Designing a minibinder against the epsilon subunit of ATP synthase

The target was the epsilon subunit of a bacterial F0F1 ATP synthase, part of the enzyme's central rotor. Its site was a face of beta strands and adjoining loops, with nonpolar side chains flanked by arginines.

Target sequence: MQLAIWLPHRLLVKAPCQKVMADSTEGAFTLLPRHIDCVARLVPGILLYLQDGQEHLVAVDEGVLVKCGDEVRVATRQAVLGGDLGELRDRIDREFLARDEWERKVRSAAARLESSLVRRFLEFSKTA

Starting binder, 63 residues: MSKEEEKEVIEQYKQFKKFLKIMKKQMKKMKGKVSKEALKAALEFLEKFQEEAKEELLKKLKK

Computed backbone of the complex, before any changes:
Amino acid sequence: MQLAIWLPHRLLVKAPCQKVMADSTEGAFTLLPRHIDCVARLVPGILLYLQDGQEHLVAVDEGVLVKCGDEVRVATRQAVLGGDLGELRDRIDREFLARDEWERKVRSAAARLESSLVRRFLEFSKTA
Amino acid sequence: MSKEEEKEVIEQYKQFKKFLKIMKKQMKKMKGKVSKEALKAALEFLEKFQEEAKEELLKKLKK
């Protein structure tokens, strides 16, 4: 599965991936390579993509995601790359100077993602 | 702004516009497979987004 994320000024991400997770107007969702074709209206939040077993985080603004076959295309007003949640927060602060509502929504989404990741890890540990 | 910088900015907008065109094409092929409301909302967002990007480009070229 191929992910491309475009901003008005540049291509931000072009990567092979095995999974994409994001927030939409209808809730959080996950795309796998064999997921049916779909369209989603993105809300400010965290997009996660899995490449070579490594999770990558991207802070995204409002946008549109389209999956057609093996291609996942995202267009968003603004986005910031990060390697982990702390790093992502620091990059947002540097580039956007504590941007209004967008930053608050991204930080809130990041906090929810951290809790979700911890919960999933604990559940896997119990079933082993 | 130098002529080379203007060319780069214009080229970046052209690439962004091509990307949006591909997305719109793919969404139109999904007619009947996704809800009409979702498709309409996404297409309208992309059109608005493209116009916003064009306005920002024109502001840069004026300076």

Nothing here was measured: all structures and effects on binding were computed.

The binder laid two helices across the site. On the first, Phe16, Phe19 and Met23 covered a stretch running from target Trp6 to Val66. On the second, Phe45 and Phe49 spanned target Val64 to Pro8, and Glu52 paired with target Arg77. Each variant was built from the best design so far, the incumbent, and compared with it. All mutations were in the binder.

For Met30Ser, Leu46Arg and Glu52Lys together, the predicted binding verdict was strongly unfavorable. No reliable bound structure emerged. Met30 had rested on target Asp37, Cys38 and Cys68, and Leu46 on target Val64. Shrinking the first, charging the second and turning Glu52's salt bridge into a repulsion could each have done harm.

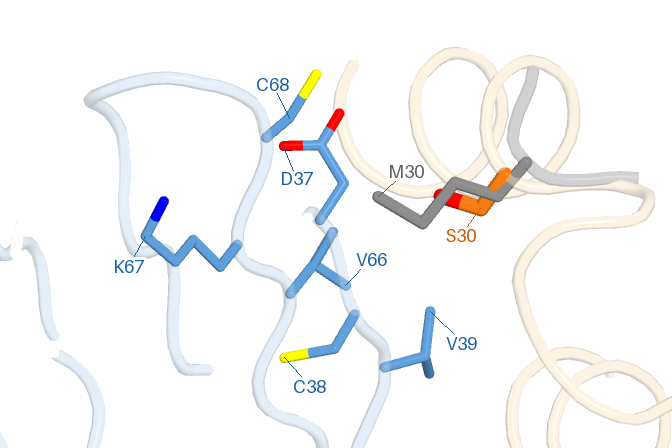
Met30Ser, overlaid on the earlier pose near target Asp37, Cys38 and Cys68, with the old side chain gray, the new one orange and target residues blue. Here and below, any dashes link polar atoms that lie close in one sampled model; the description keeps to bonds found in a majority of the models.

Under Phe16Tyr and Ala41Pro, predicted affinity held steady. Tyrosine kept the ring's contacts with target Trp6, Leu7 and Pro8, suggesting room for a hydroxyl. The binder's new proline leaned on target Arg41, which alanine had only grazed.

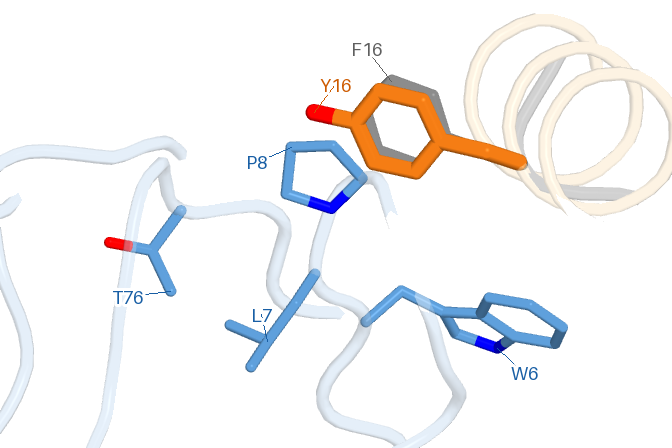
Phe16Tyr beside target Trp6, Leu7 and Pro8.

Leu20Phe with Phe45Val made predicted binding weaker. Phe20 gained a hold on target Ala75, but Val45 kept only target Gly63 and Val64, giving up Arg41, Glu62 and Arg77. Valine may have been too short for this broad patch.

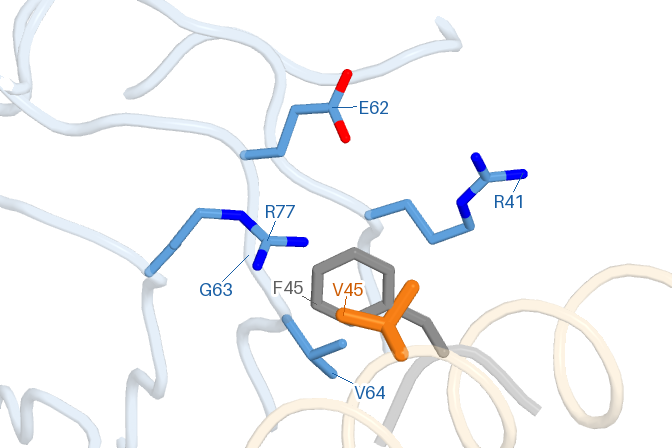
Phe45Val among target Arg41, Glu62, Gly63, Val64 and Arg77.

Met23Arg and Phe45Trp yielded a much looser binder in the prediction, with no dependable placement on the target. Met23 had nestled among target Val64, Val66, Arg73, Val74 and Ala75. Arginine would put a charge on that largely nonpolar surface, next to another positive charge, although the bulkier tryptophan could also have interfered.

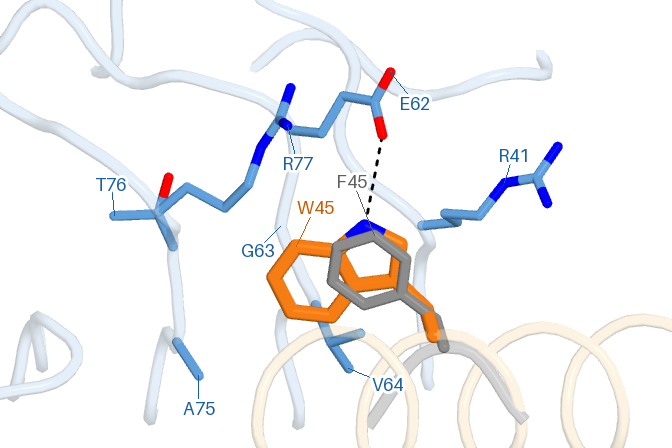
Phe45Trp near target Arg41, Val64 and Arg77.

On Met23Lys and Ala41Trp, the computed verdict was heavily unfavorable, and the bound arrangement was again uncertain. Lysine resembles methionine in length, but burying its charged tip is costly. Tryptophan might also have crowded target Arg41.

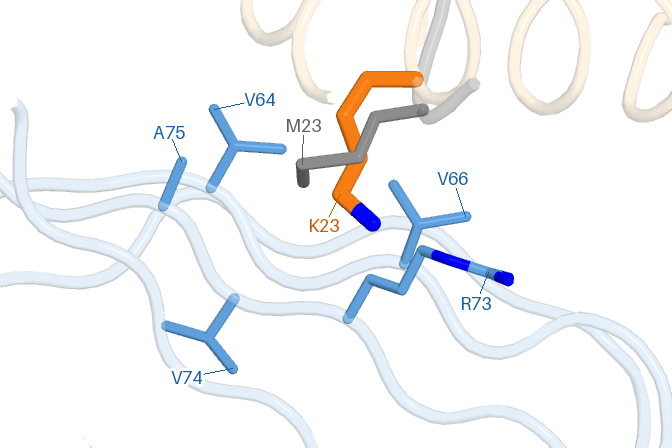
Met23Lys, superimposed on the earlier pose, among target Val64, Val66, Arg73, Val74 and Ala75.

Under Phe16Tyr, Met23Ile and Ala53Val, expected affinity fell sharply. Ile23 retained only target Arg73, Tyr16 left target Trp6, and Val53 stayed on target Pro8. Since Tyr16 had been tolerated earlier, suspicion fell on the other mutations. Isoleucine branches near the backbone and probably lacked methionine's flexible reach.

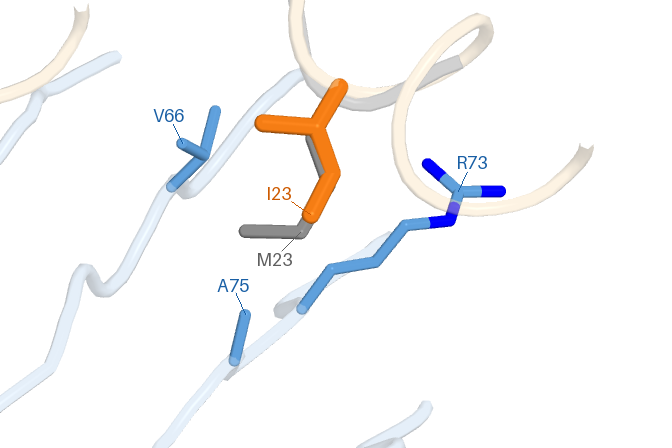
Met23Ile near target Val66, Arg73 and Ala75, with the old binder laid onto the new pose.

Lys14Glu with Phe16Ile made modelled binding stronger, and this variant became the incumbent. Ile16 touched only target Trp6, releasing Leu7 and Pro8. Meanwhile binder Phe49 gained target Trp6 while leaving Arg77, and binder Phe45 reached target Ala75 and Thr76. The smaller side chain may have let the second helix settle differently. Position 14 had no lasting target contact, but glutamate could have helped through overall charge or helix stability.

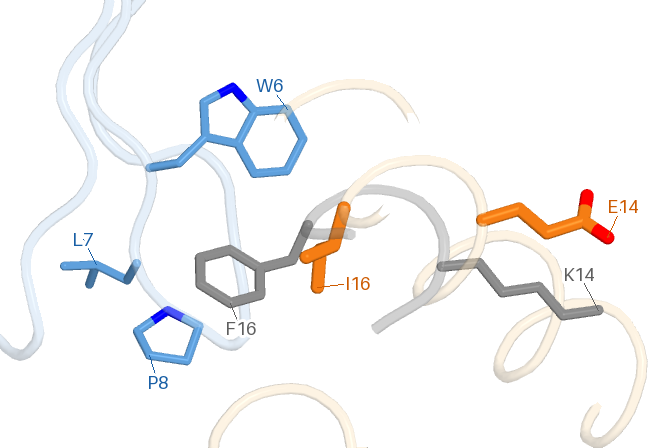
Phe16Ile and Lys14Glu, shown with target Trp6, Leu7 and Pro8.

Met23Ile and Phe49Ile produced what was predicted to be a far looser binder. Ile23 held only target Ala75, and Ile49 traded target Trp6, Leu7, Pro8, Ala75 and Thr76 for Arg77. The binder shifted, and its Gln26 lost a hydrogen bond to target Arg73. Both isoleucines apparently filled the center of the site poorly.

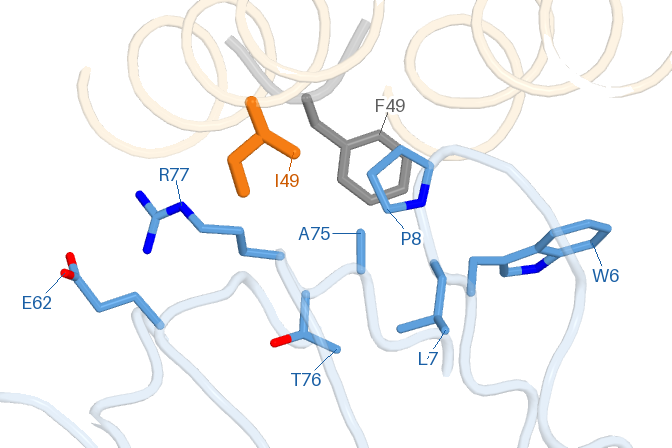
Phe49Ile near target Trp6, Pro8, Ala75 and Arg77.

For Gln15Glu, Phe49Leu and Ala53Gly, the predicted verdict was very unfavorable. Glu15 settled against target Trp6. Leu49 kept target Pro8, Ala75 and Thr76 and added Arg77, but lost Trp6 and Leu7. Gly53 scarcely reached target Pro8, and binder Gln26 lost its hydrogen bond. Glycine removes a methyl group and destabilizes helices, making it a plausible contributor.

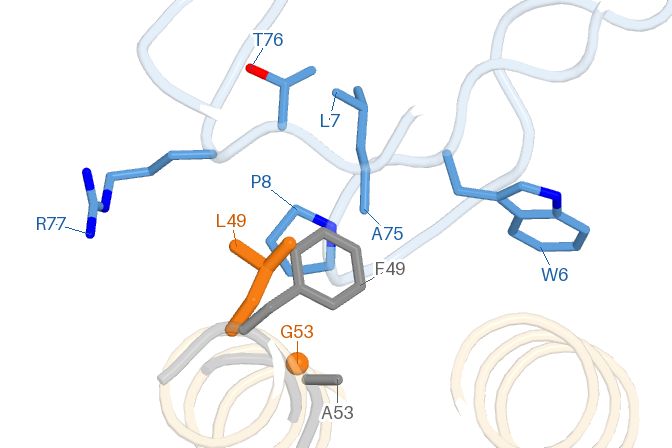
Phe49Leu and Ala53Gly with target Trp6, Pro8, Ala75 and Arg77.

Under Gln15Glu, Ala41Asp and Phe45Ile, computed affinity stayed about level. Glu15 lay against target Trp6, while binder Asp41 only brushed target Arg41. Ile45 preserved target Arg41, Gly63 and Val64 but surrendered Glu62, Ala75, Thr76 and Arg77. An aromatic ring thus seemed dispensable here, provided enough nonpolar bulk remained.

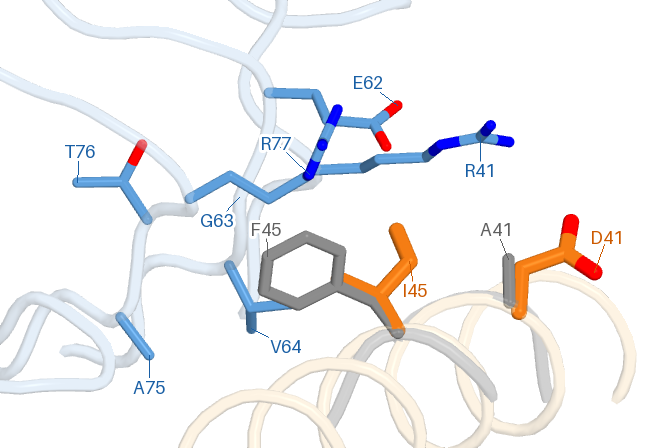
Phe45Ile and Ala41Asp near target Arg41, Gly63 and Val64.

Lys29Arg, Phe45Met and Ala53Gly made predicted binding weaker. Arg29 merely skimmed target Cys68. Met45 covered everything the tolerated isoleucine had, plus target Glu62, so lost coverage there was an unconvincing explanation. Gly53, again pulling back from target Pro8, was the likelier cause.

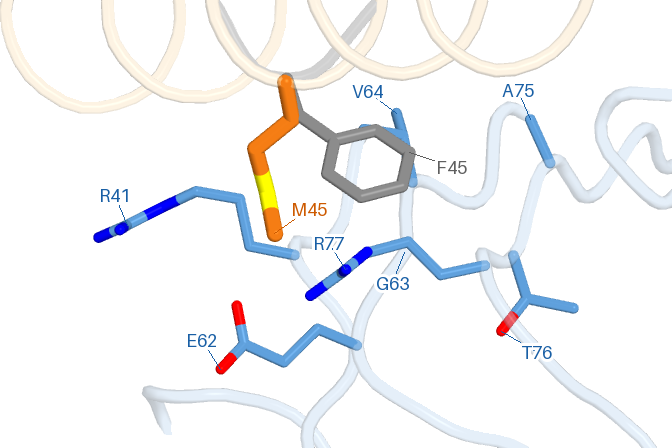
Phe45Met beside target Arg41, Glu62, Gly63 and Val64.

Met23Tyr, Ala41Asp and Glu52Phe yielded a much looser binder in the model. Tyr23 hydrogen-bonded to the target backbone at Val64 and Arg73, and binder Asp41 formed a salt bridge with target Arg41. However, Phe52 gave up the salt bridge to target Arg77, and binder Ile22, Met27 and Met30 lost contact with target Arg73, Val39 and Cys38, respectively. The rigid tyrosine may have propped the first helix away, at a cost the new polar bonds did not repay.

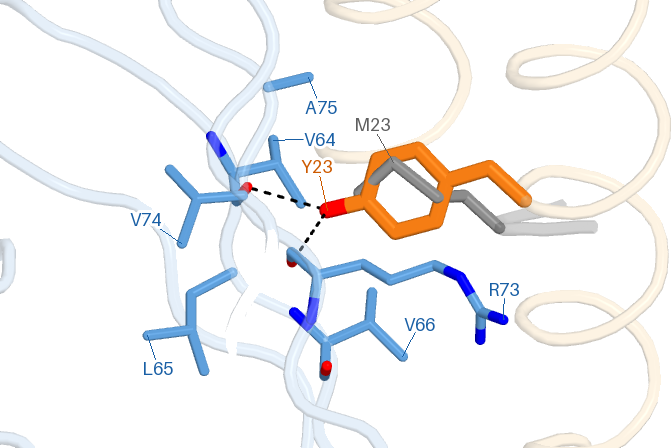
Met23Tyr among target Val64, Val66, Arg73 and Ala75.

For Met27Ile, Ala38Leu and Phe49Leu, the predicted verdict was favorable, and the incumbent took on all three. Ile27 maintained methionine's contacts with target Val39 and Val66. Binder Leu38 reached target Val39 and Arg41, where alanine had made no stable contact. Leu49 exchanged target Trp6 and Leu7 for Arg77, as it had in the poorer variant containing Gly53. The added nonpolar coverage from Leu38 was an attractive explanation, though it was never tested alone.

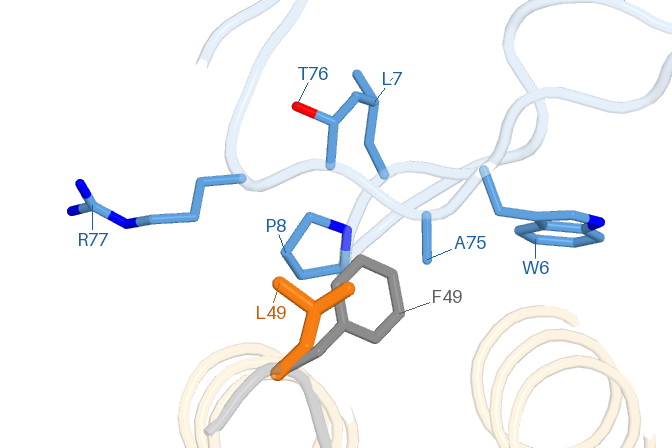
Phe49Leu near target Pro8, Ala75, Thr76 and Arg77.

Under Phe19Tyr, Leu20Asn and Gln26Glu, modelled affinity dropped steeply. Tyr19 kept target Trp6 but lost Ala4, Arg73 and Val74, and Asn20 no longer grazed target Ala75. Glu26 left target Val66 and Cys68 for a salt bridge with Arg73. Added polarity along this face probably displaced the first helix, whose Gln15 and Ile16 moved from target Trp6 toward His9.

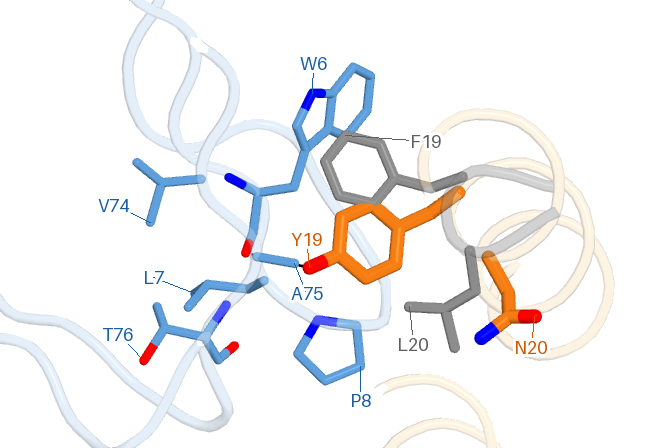
Phe19Tyr and Leu20Asn near target Trp6, Val74 and Ala75, with the old binder overlaid on the new pose.

Ile27Leu, Leu46Phe and Lys60Leu made expected binding weaker. Leu27 kept target Val39 but lost Val66, as did binder Gln26. Phe46 added target Ala75 to Val64, while Leu60 lost lysine's faint touch on target His9. Uncovering target Val66 may have mattered, whether leucine's shape or the larger ring caused it.

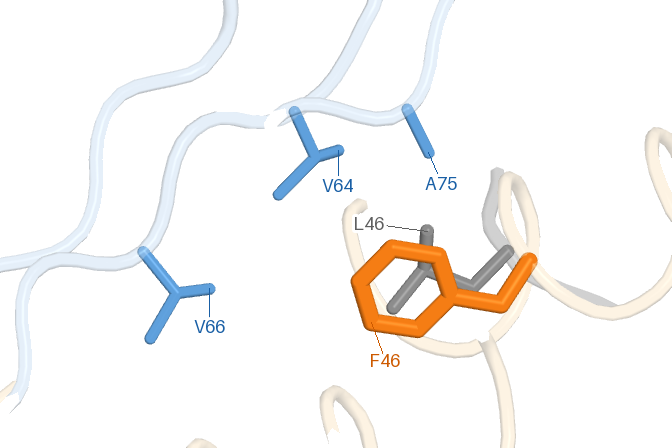
Leu46Phe beside target Val64, Val66 and Ala75.

Ile16Tyr and Ala41Asp yielded a binder predicted to match the incumbent. Tyr16 extended from target Trp6 to Leu7 and Pro8, and binder Asp41 paired with target Arg41. Yet binder Leu49 and Glu52 lost target Pro8, suggesting that the helices competed for the same surface.

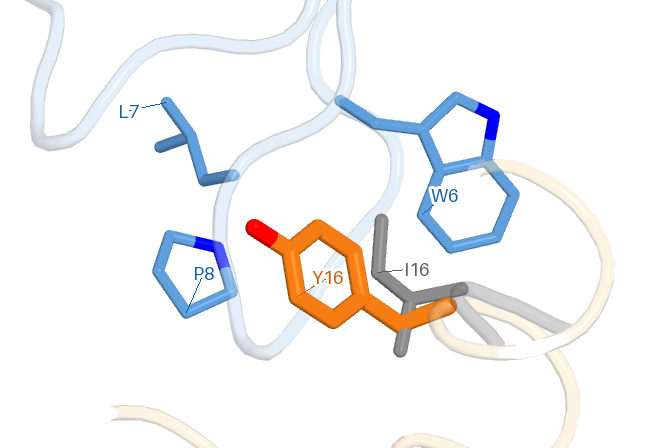
Ile16Tyr against target Trp6, Leu7 and Pro8.

On Gln12Thr with Ala53Gly, the computed verdict was unfavorable. Gln12 had lightly touched target Trp6, His9, Arg10 and Leu11, whereas threonine grazed only His9. Gly53 again withdrew from target Pro8, and binder Glu52 lost that contact too. Both replacements also favor helices less, which may have compounded the thinner packing.

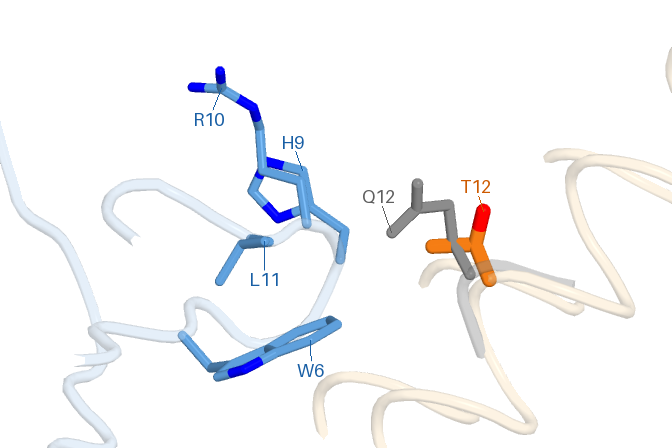
Gln12Thr near target Trp6, His9, Arg10 and Leu11.

Under Ile16Tyr, Ile22Thr and Ala41Asp, predicted affinity was essentially unchanged. Tyr16 and binder Asp41 behaved as before, and Thr22 preserved isoleucine's contact with target Arg73. Since the outcome was the same without it, this smaller, more polar residue appeared acceptable at position 22.

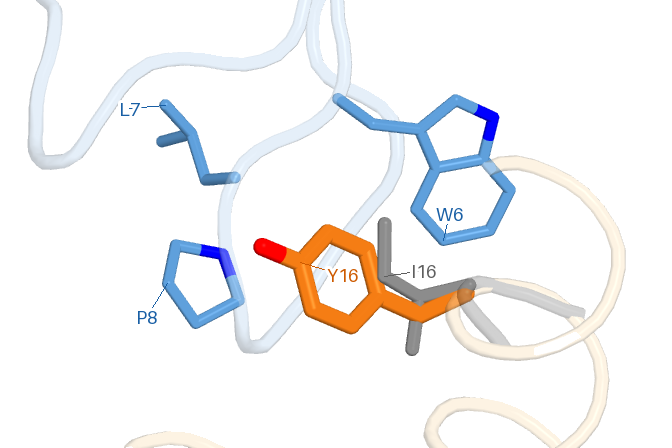
Ile16Tyr with target Trp6, Leu7 and Pro8.

Gln15Glu with Lys54Arg made no appreciable difference to modelled binding. Glutamate rested on target Trp6 as glutamine had, presumably through their similar carbon chains. Neither lysine nor arginine at position 54 engaged the target consistently.

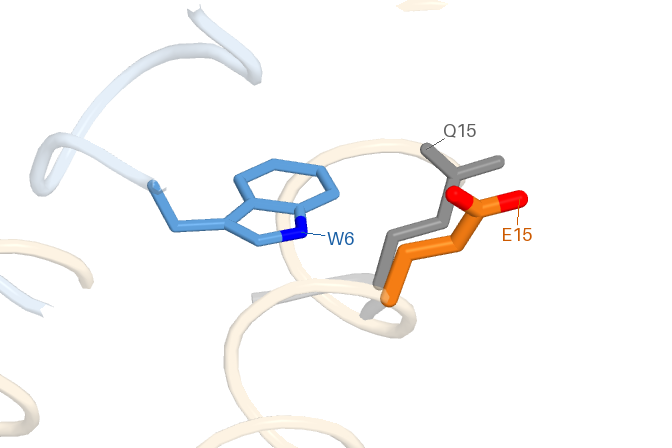
Gln15Glu beside target Trp6.

The best design therefore carried Lys14Glu, Phe16Ile, Met27Ile, Ala38Leu and Phe49Leu. It was predicted to bind better than the starting design, with a confidently modelled interface.

Final binder: MSKEEEKEVIEQYEQIKKFLKIMKKQIKKMKGKVSKELLKAALEFLEKLQEEAKEELLKKLKK

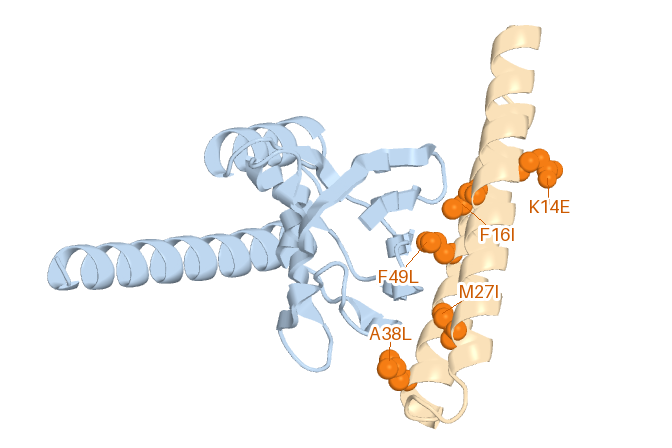
The final complex, with the target pale blue, the binder pale orange and side chains that differ from the start as orange spheres.

Overall, the predictions favored continuous nonpolar coverage of the target's strands, although mutations came in groups and individual roles remained inferences. On the binder's first helix, they favored flexible Met23 over target Val64, Val74 and Ala75, since every variant with a charged, branched or aromatic replacement fared far worse. Beside it, the best design had Phe19 across target Ala4 and Trp6, and Ile27 on target Val39 and Val66. Position 16 accepted isoleucine or an aromatic ring against target Trp6.

On the second helix, the predictions favored Leu38 against target Val39 and Arg41, a sizable nonpolar residue such as phenylalanine or isoleucine at 45, and Leu46 on target Val64. Leucine or phenylalanine at 49 and alanine at 53 covered target Pro8. They argued against glycine at 53, charges in the nonpolar center and giving up Glu52 near target Arg77. Binder positions 15, 22, 41 and 54 allowed some variation, but no variant that added a salt bridge to a flanking arginine was predicted to bind better.